The target is a T9SS type A sorting domain-containing protein from Aestuariibaculum.

Target sequence: MKQIYFLFLIALFGANQMFAQPCPESGGAIQNGTVIVFYYPNAATDCSSMPASITVTDNVTTNASTFSLDTDACGNTIASYTLTTGDALSGQGFEVTTGFDSNCSYSDGTLPVEAFELMGKDLKIYPSPVVKGNEIELAFGFTTSAKIEVYNITGKLVLIDNIEESASKSINISSLVNGLYMVKIGADYGTITRKIVISK

Starting minibinder: DPFFAALHIILYLRARGGITKRTLKQLLFMIRDKTEDEEFKREAEELIEEVKKAESLEDLIEIADKASNVILEILKKEAQ

The predicted pose of the binder on its target:
């Protein structure tokens, strides 16, 4: 009687733990459609919770393939899967049909929101506020090329400059009166916007 | 994570026909300058040189695929 009770309770508890993980937040195919990379920075998922094998249907060919977890390439925020059976993905999107708690659809042609902002998250513009002097420094932390535009609070463009293959740029602001300004840094695939204050 | 953002940008550009010397070089500069691993820096520099020598879209796509692999290896190391 007691032992049957205990085994029954273990079975109920174990059944609750059999739920598959939710779809990774982002994913895409690389290496000519032979590797899938998933990114899940906000999930409490780790490598032990990821399916060992997934079935994937390509959006163009509609063919199904099997991908296996790369156990040496799995962590708290990223996992990769390598093709083990079937054809490589076309690079035009795919659907994962087994392994997760639902079907998971991914488009290879969708740019993450603010991708350039994420690349340049460590961008520093100093000094701010500008209390003396006539220059500000933009420090990116990596070599880039971009257009720099400064707008006043009315939205008027008041200064243009550029960075060409450099990790930093000094901008002369002697023509700008005291106030709040928006600095827009534009590259081929995104923009970064920062606020500066001139208070001399 | 800036390396994962770079990987998504490569995938986006590849899908849209936006792989060019300019766009690929920009991504490789970021990889070279942000990684602290000297081997990954050297790999990025080699790919930058390959971009300069590229003569076709097919050459650039091959270099983009190599860059994706370097980014993946960086991300794997960060996950450890």
């Amino acid at each position: 009687m007691k032992q049957i009770y205990f085994l029954f309770l273990i079975a109920l508890f174990g059944a609750n733990q059999m739920f598959a993980q939710p779809c990774p937040e982002s994913g895409g195919a690389i290496q000519n459609g032979t590797v899938i990379v998933f990114y899940y920075p906000n999930a409490a998922t780790d490598c032990s919770s990821m399916p060992a094998s997934i079935t994937v249907t390509d959006n163009v060919t509609t063919n199904a393939s099997t991908f296996s977890l790369d156990t040496d390439a799995c962590g708290n925020t990223i996992a990769s899967y390598t093709l083990t059976t079937g054809d490589a993905l076309s690079g035009q999107g795919f659907e994962v049909t087994t392994g997760f708690d639902s079907n998971c659809s991914y488009s290879d042609g969708t740019l993450p929101v603010e991708a350039f902002e994420l690349m340049g998250k460590d961008l520093k513009i100093y000094p701010s506020p500008v209390v003396k002097g006539n220059e500000i420094e933009l420090a990116f932390g990596f070599t880039t090329s971009a257009k720099i535009e400064v707008y006043n609070i009315t939205g008027k463009l008041v200064l243009i400059d550029n960075i060409e293959e450099s990790a930093s740029k000094s901008i002369n602001i002697s023509s700008l009166v005291n106030g709040l300004y928006m600095v827009k840094i534009g590259a081929d695939y995104g923009t970064i916007t920062r606020k500066i204050v001139i208070s001399k | 994570d800036p390396f994962f953002a770079a990987l998504h940008i490569i995938l986006y550009l590849r899908a849209r026909g936006g792989i060019t010397k300019r766009t690929l070089k920009q991504l490789l500069f970021m990889i070279r300058d942000k990684t602290e691993d000297e081997e990954f820096k050297r790999e990025a520099e080699e790919l930058i040189e390959e971009v300069k020598k590229a003569e076709s879209l097919e050459d650039l796509i091959e270099i983009a695929d190599k860059a994706s692999n370097v980014i993946l290896e960086i991300l794997k190391k960060e996950a450890q």

All structures here, and all verdicts on whether a substitution strengthens, weakens or preserves binding, are computed rather than measured.

The first candidate makes D33I and N69S in the binder and is predicted to be harmful. On helix 2, D33 lies against target F142 and hydrogen-bonds to the backbone and side chain of target T143, while N69 on helix 4 only grazes target Q31. Isoleucine cannot make those bonds, a plausible cause, but the candidate cannot be placed reliably on the target and neither substitution is tested alone.

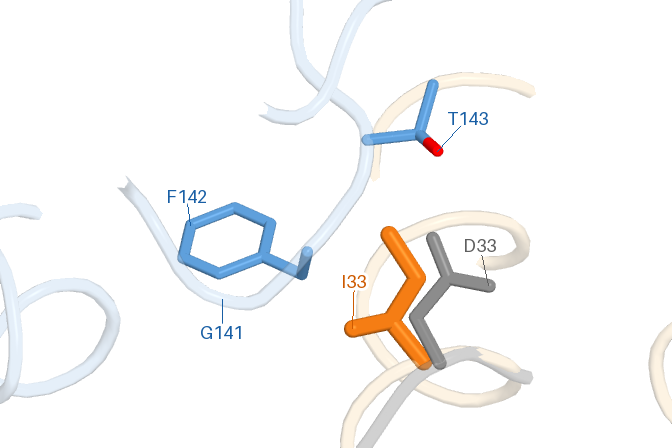
D33I overlaid on the parent's pose, with the old side chain gray, the new one orange and target G141, F142 and T143 blue. Dashes in these pictures mark polar contacts in a single prediction; some don't hold up in repeat predictions, and the text doesn't count them.

Y12W with K76N is also predicted to be harmful. Y12 on helix 1 rests on the target loop G109, T110 and L111, and K76 on helix 4 meets target A73. An indole may be too bulky for that loop, though the model yields no dependable complex to check. The starting design remains the parent sequence.

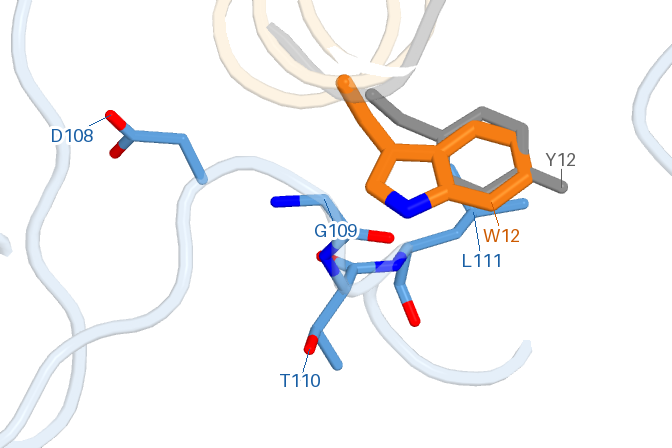
Y12W overlaid on the parent's pose, beside target D108, G109, T110 and L111.

Combining I9W and T23S is predicted to be very helpful, and this becomes the parent sequence. On helix 1, W9 keeps isoleucine's contacts with target L111, M119 and Y189 but not A115. On helix 2, S23 gives up threonine's contact with target D188, while nearby binder Q26 gains a hydrogen bond to the target T143 backbone. Either greater hydrophobic burial or a better seating of helix 2 could account for the gain.

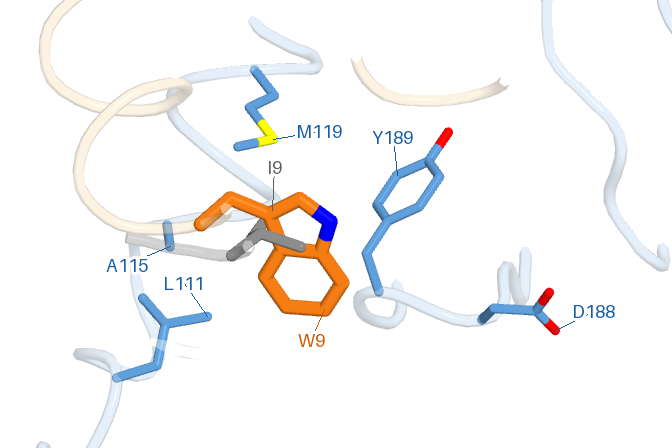
I9W among target L111, A115, M119, D188 and Y189.

D65Q and A79T, both on helix 4, are predicted to be very harmful together. In the parent, D65 sits against target Q31 and hydrogen-bonds to the backbone and side chain of target N32, whereas A79 hardly reaches target G75 and N76. No trustworthy binding mode emerges, but the longer, neutral glutamine may fail to reproduce aspartate's bonds.

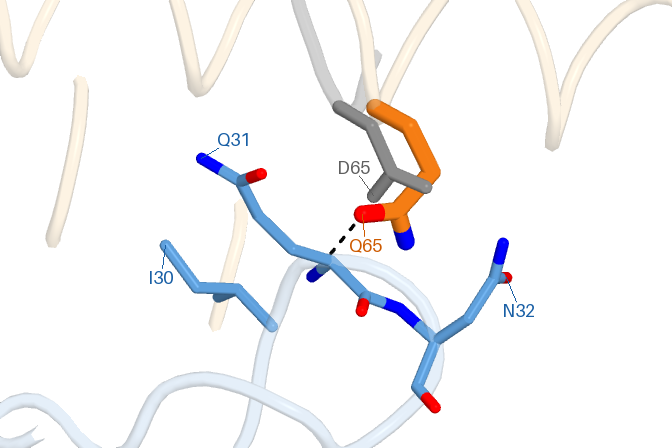
D65Q near target I30, Q31 and N32.

For H8D with R14T, on helix 1, the prediction is again very harmful. H8 leans on target P112, and R14 only brushes target N32 and Q92. The candidate's placement is uncertain. Both substitutions make the binder more negative, which may be unwelcome near target D108.

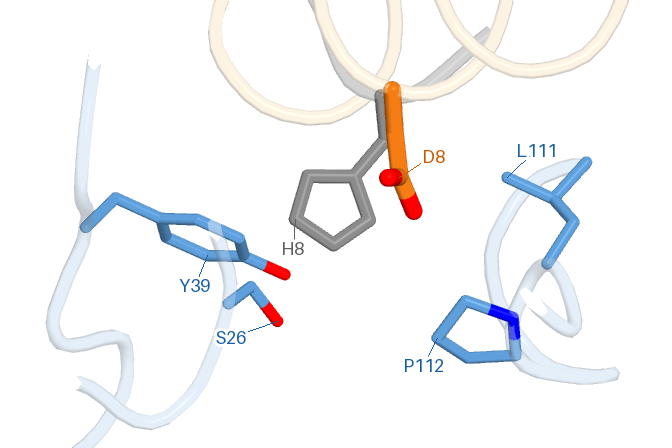
H8D overlaid on the parent's pose, with target S26, Y39, L111 and P112.

A15L alone is predicted to be harmful. This helix 1 alanine just reaches target G91 and Q92, and leucine finds no stable partner. Binder L11, Y12 and S68 also lose their respective contacts with target A29, L111 and I30, suggesting that the added bulk shifts the binder.

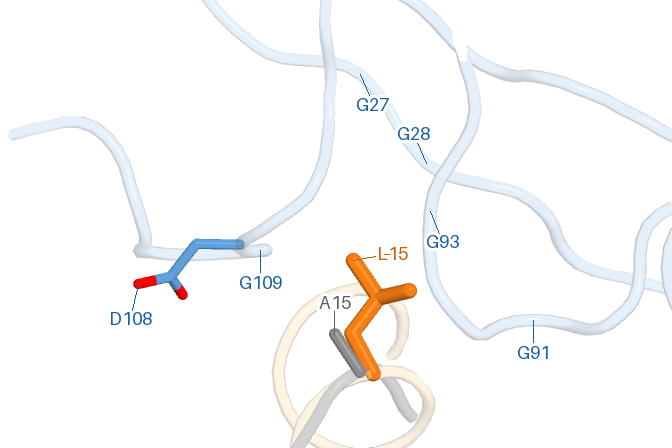
A15L with target G27, G28, G91, G93, D108 and G109.

The next candidate, H8K with M30Y, is predicted to be helpful, and both substitutions enter the parent sequence. K8 trades histidine's packing against target P112 for a hydrogen bond to the target G27 backbone, a natural job for a long side chain ending in an amine. Y30 on helix 2 retains methionine's contacts with target M119 and F142 but not Y189. Binder Y12 picks up target T110 and P112, and binder W9 exchanges target L111 for F116. The benefit cannot be assigned to either substitution alone.

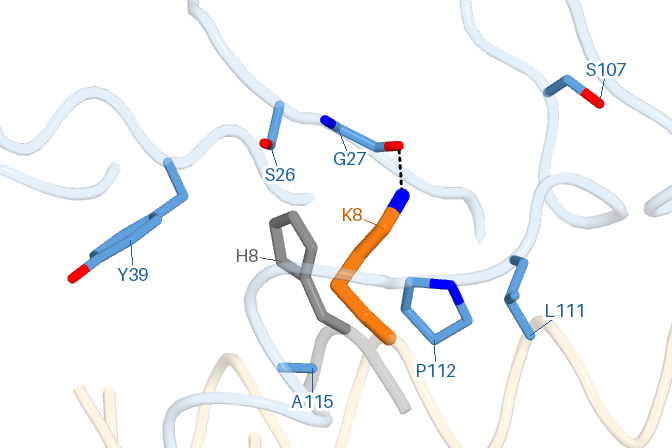
H8K with target S26, G27, Y39, S107 and P112.

R22Y, on helix 2, is predicted to be very harmful. Arginine forms a salt bridge with target D188. Tyrosine still touches that residue and adds target S145, but it carries no charge, so packing appears to be a poor replacement for the ion pair.

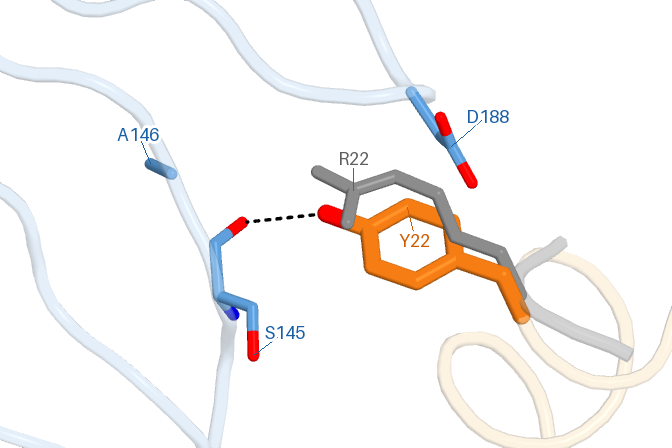
R22Y beside target S145, A146 and D188.

Y30H comes out as harmful in the prediction. Tyrosine spans target M119 and F142, whereas histidine reaches only F142, and binder A15 also loses touch with target D108. The smaller, more polar ring probably covers the hydrophobic patch less well.

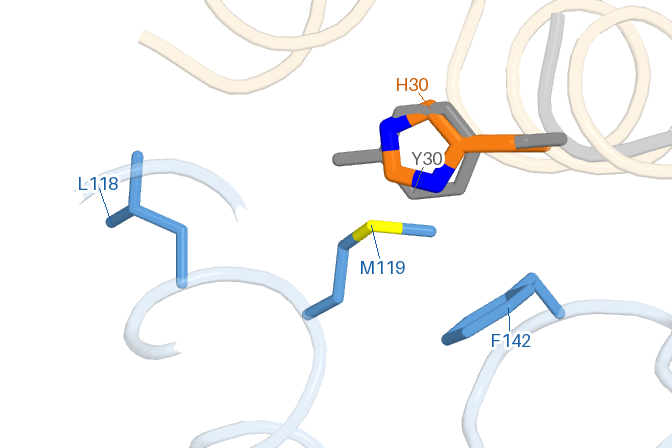
Y30H with target L118, M119 and F142.

A candidate carrying A15V and D65E is predicted to be very harmful. V15 adds target G109 to alanine's contact with target D108, and E65 lies against target Q31 and N32, where aspartate now only skims N32. However, binder Y12 loses its backbone-to-backbone hydrogen bond with target D108, and other helix 1 contacts rearrange. Crowding at position 15 would agree with A15L, although D65E may contribute.

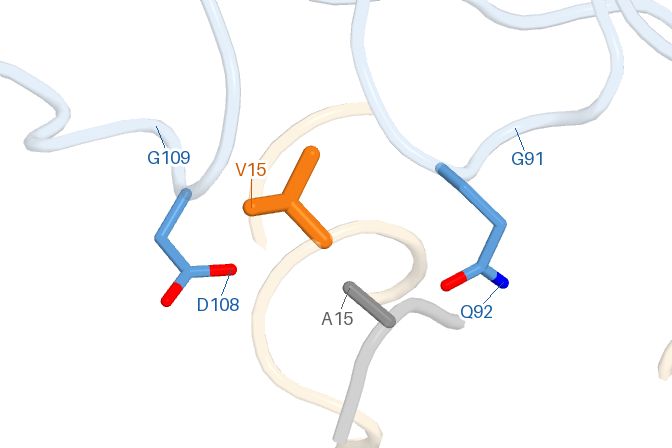
A15V with target G91, Q92, D108 and G109.

D1E with L72F is predicted to be harmless but no improvement, so the parent sequence stands. Either acid at the binder's N-terminus rests on target Y39. On helix 4, F72 extends leucine's contact with target I30 to V35, V37 and S80. That extra packing may be offset elsewhere, since binder S68 leaves target I30 and binder Y12 loses its backbone bond to target D108.

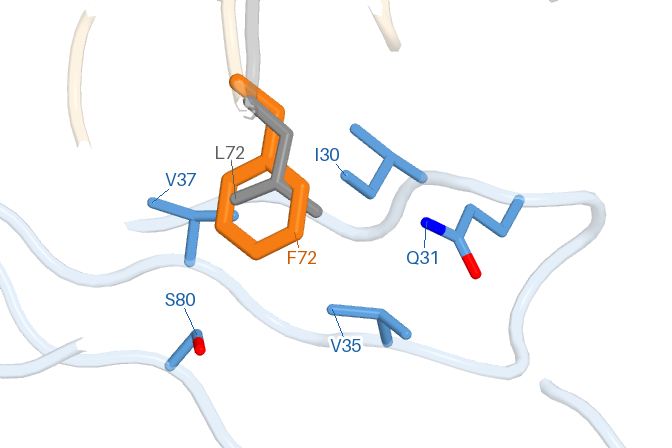
L72F with target I30, Q31, V35, V37 and S80.

Pairing R22Y with L27Y is predicted to be harmful. Y22 now hydrogen-bonds to the target S145 backbone, but the salt bridge to target D188 is again lost, as are binder Q26's contacts with the target T143 backbone and Y189. Position 27, on helix 2, has no persistent target contact before or after, so its role in the milder penalty is unclear.

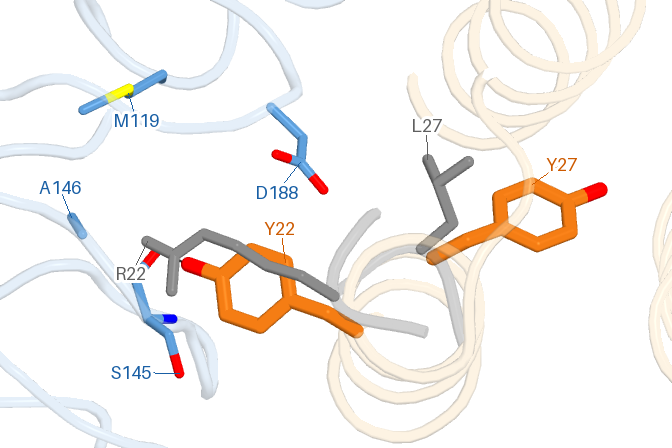
R22Y and L27Y with target M119, S145, A146 and D188.

W9I, which restores the starting residue, is predicted to be helpful and passes into the parent sequence. Tryptophan by now contacts target P112, F116 and D188, while isoleucine settles against target A115 and Y189. Binder A5 and A6 gain target L118 and M119 respectively, and binder K8 bonds to the target S107 backbone, as though the smaller side chain lets helix 1 sit closer. The earlier gain from I9W with T23S may therefore owe more to serine, or tryptophan may suit only the interface that precedes H8K and M30Y.

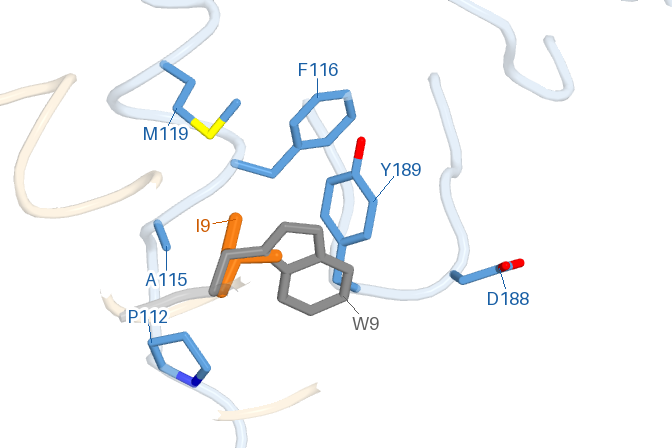
W9I among target P112, A115, F116, M119, D188 and Y189.

On helix 1, A6W with L11N is predicted to be very harmful. A6 fits against target M119, whereas tryptophan meets target Y189 instead. L11 covers target G28, A29, I30 and D108; asparagine packs only against D108, while hydrogen-bonding to it and to the A29 backbone. These bonds may not repay the lost hydrophobic cover, and W6 may also crowd the helix.

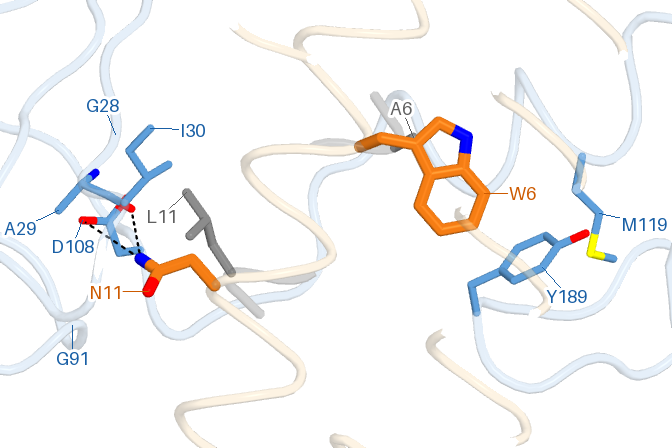
L11N and A6W with target G28, A29, I30, D108, M119 and Y189.

Prediction rates L27M with L75A as harmless, with no real gain, and neither is kept. In this parent L27 touches target M119 and Y189, and methionine does the same. On helix 4, A75 still reaches target I78 as leucine does. Both sites seem to tolerate another nonpolar side chain.

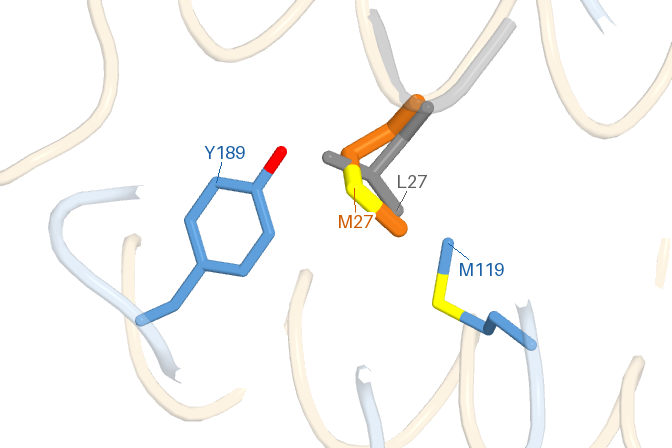
L27M against target M119 and Y189.

K34A, on helix 2, is predicted to be harmful. Lysine forms a salt bridge with target D122 and lies along target F142, and alanine does neither. Binder Y30 also loses its hydrogen bond to the target M119 backbone. Both the charge and the long aliphatic stem of lysine probably matter.

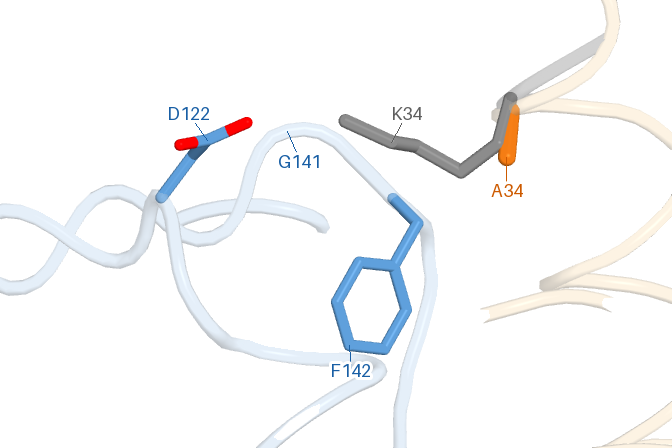
K34A with target D122, G141 and F142.

The best design carries H8K, T23S and M30Y, and is predicted to bind far better than the start, with a confidently modelled interface.

Final sequence: DPFFAALKIILYLRARGGITKRSLKQLLFYIRDKTEDEEFKREAEELIEEVKKAESLEDLIEIADKASNVILEILKKEAQ

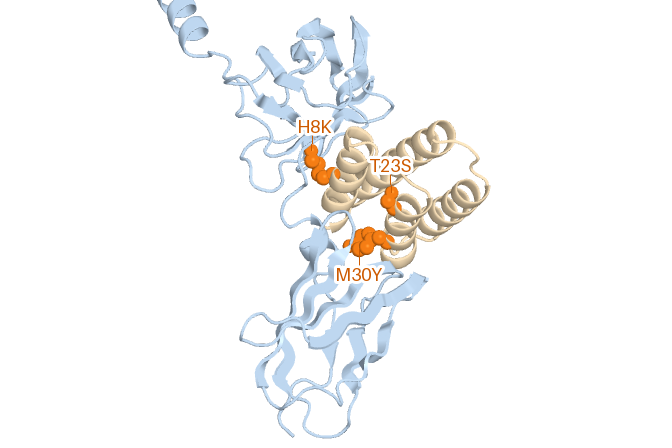
The final complex, with the target pale blue, the binder pale orange and the side chains that differ from the start as orange spheres.

Against this target, the predictions favor a close-fitting helix 1. In the final context that means lysine at binder position 8, reaching the target G27 and S107 backbones and the D108 carboxylate, and isoleucine at 9 against target A115 and Y189. They also favor keeping leucine at 11 over target G28 to I30, tyrosine at 12 along target D108 to P112, and alanine at 6 and 15.

On helix 2 they favor positive charge at 22 and 34: in the final model R22 pairs with target E164, rather than D188 as earlier, and K34 with target D122. Tyrosine at 30 covers target M119 and F142, aspartate at 33 bonds to target T143, and a small serine serves at 23. Nonpolar residues at binder positions 27, 72 and 75 appear to allow some variation.

The clearest things to avoid are extra bulk at binder position 15, histidine at 30 and loss of charge at 22 or 34. An acid at 8, tryptophan at 6 or 12, asparagine at 11 and replacement of binder D33 or D65 also look unfavorable, though that evidence comes only from paired substitutions.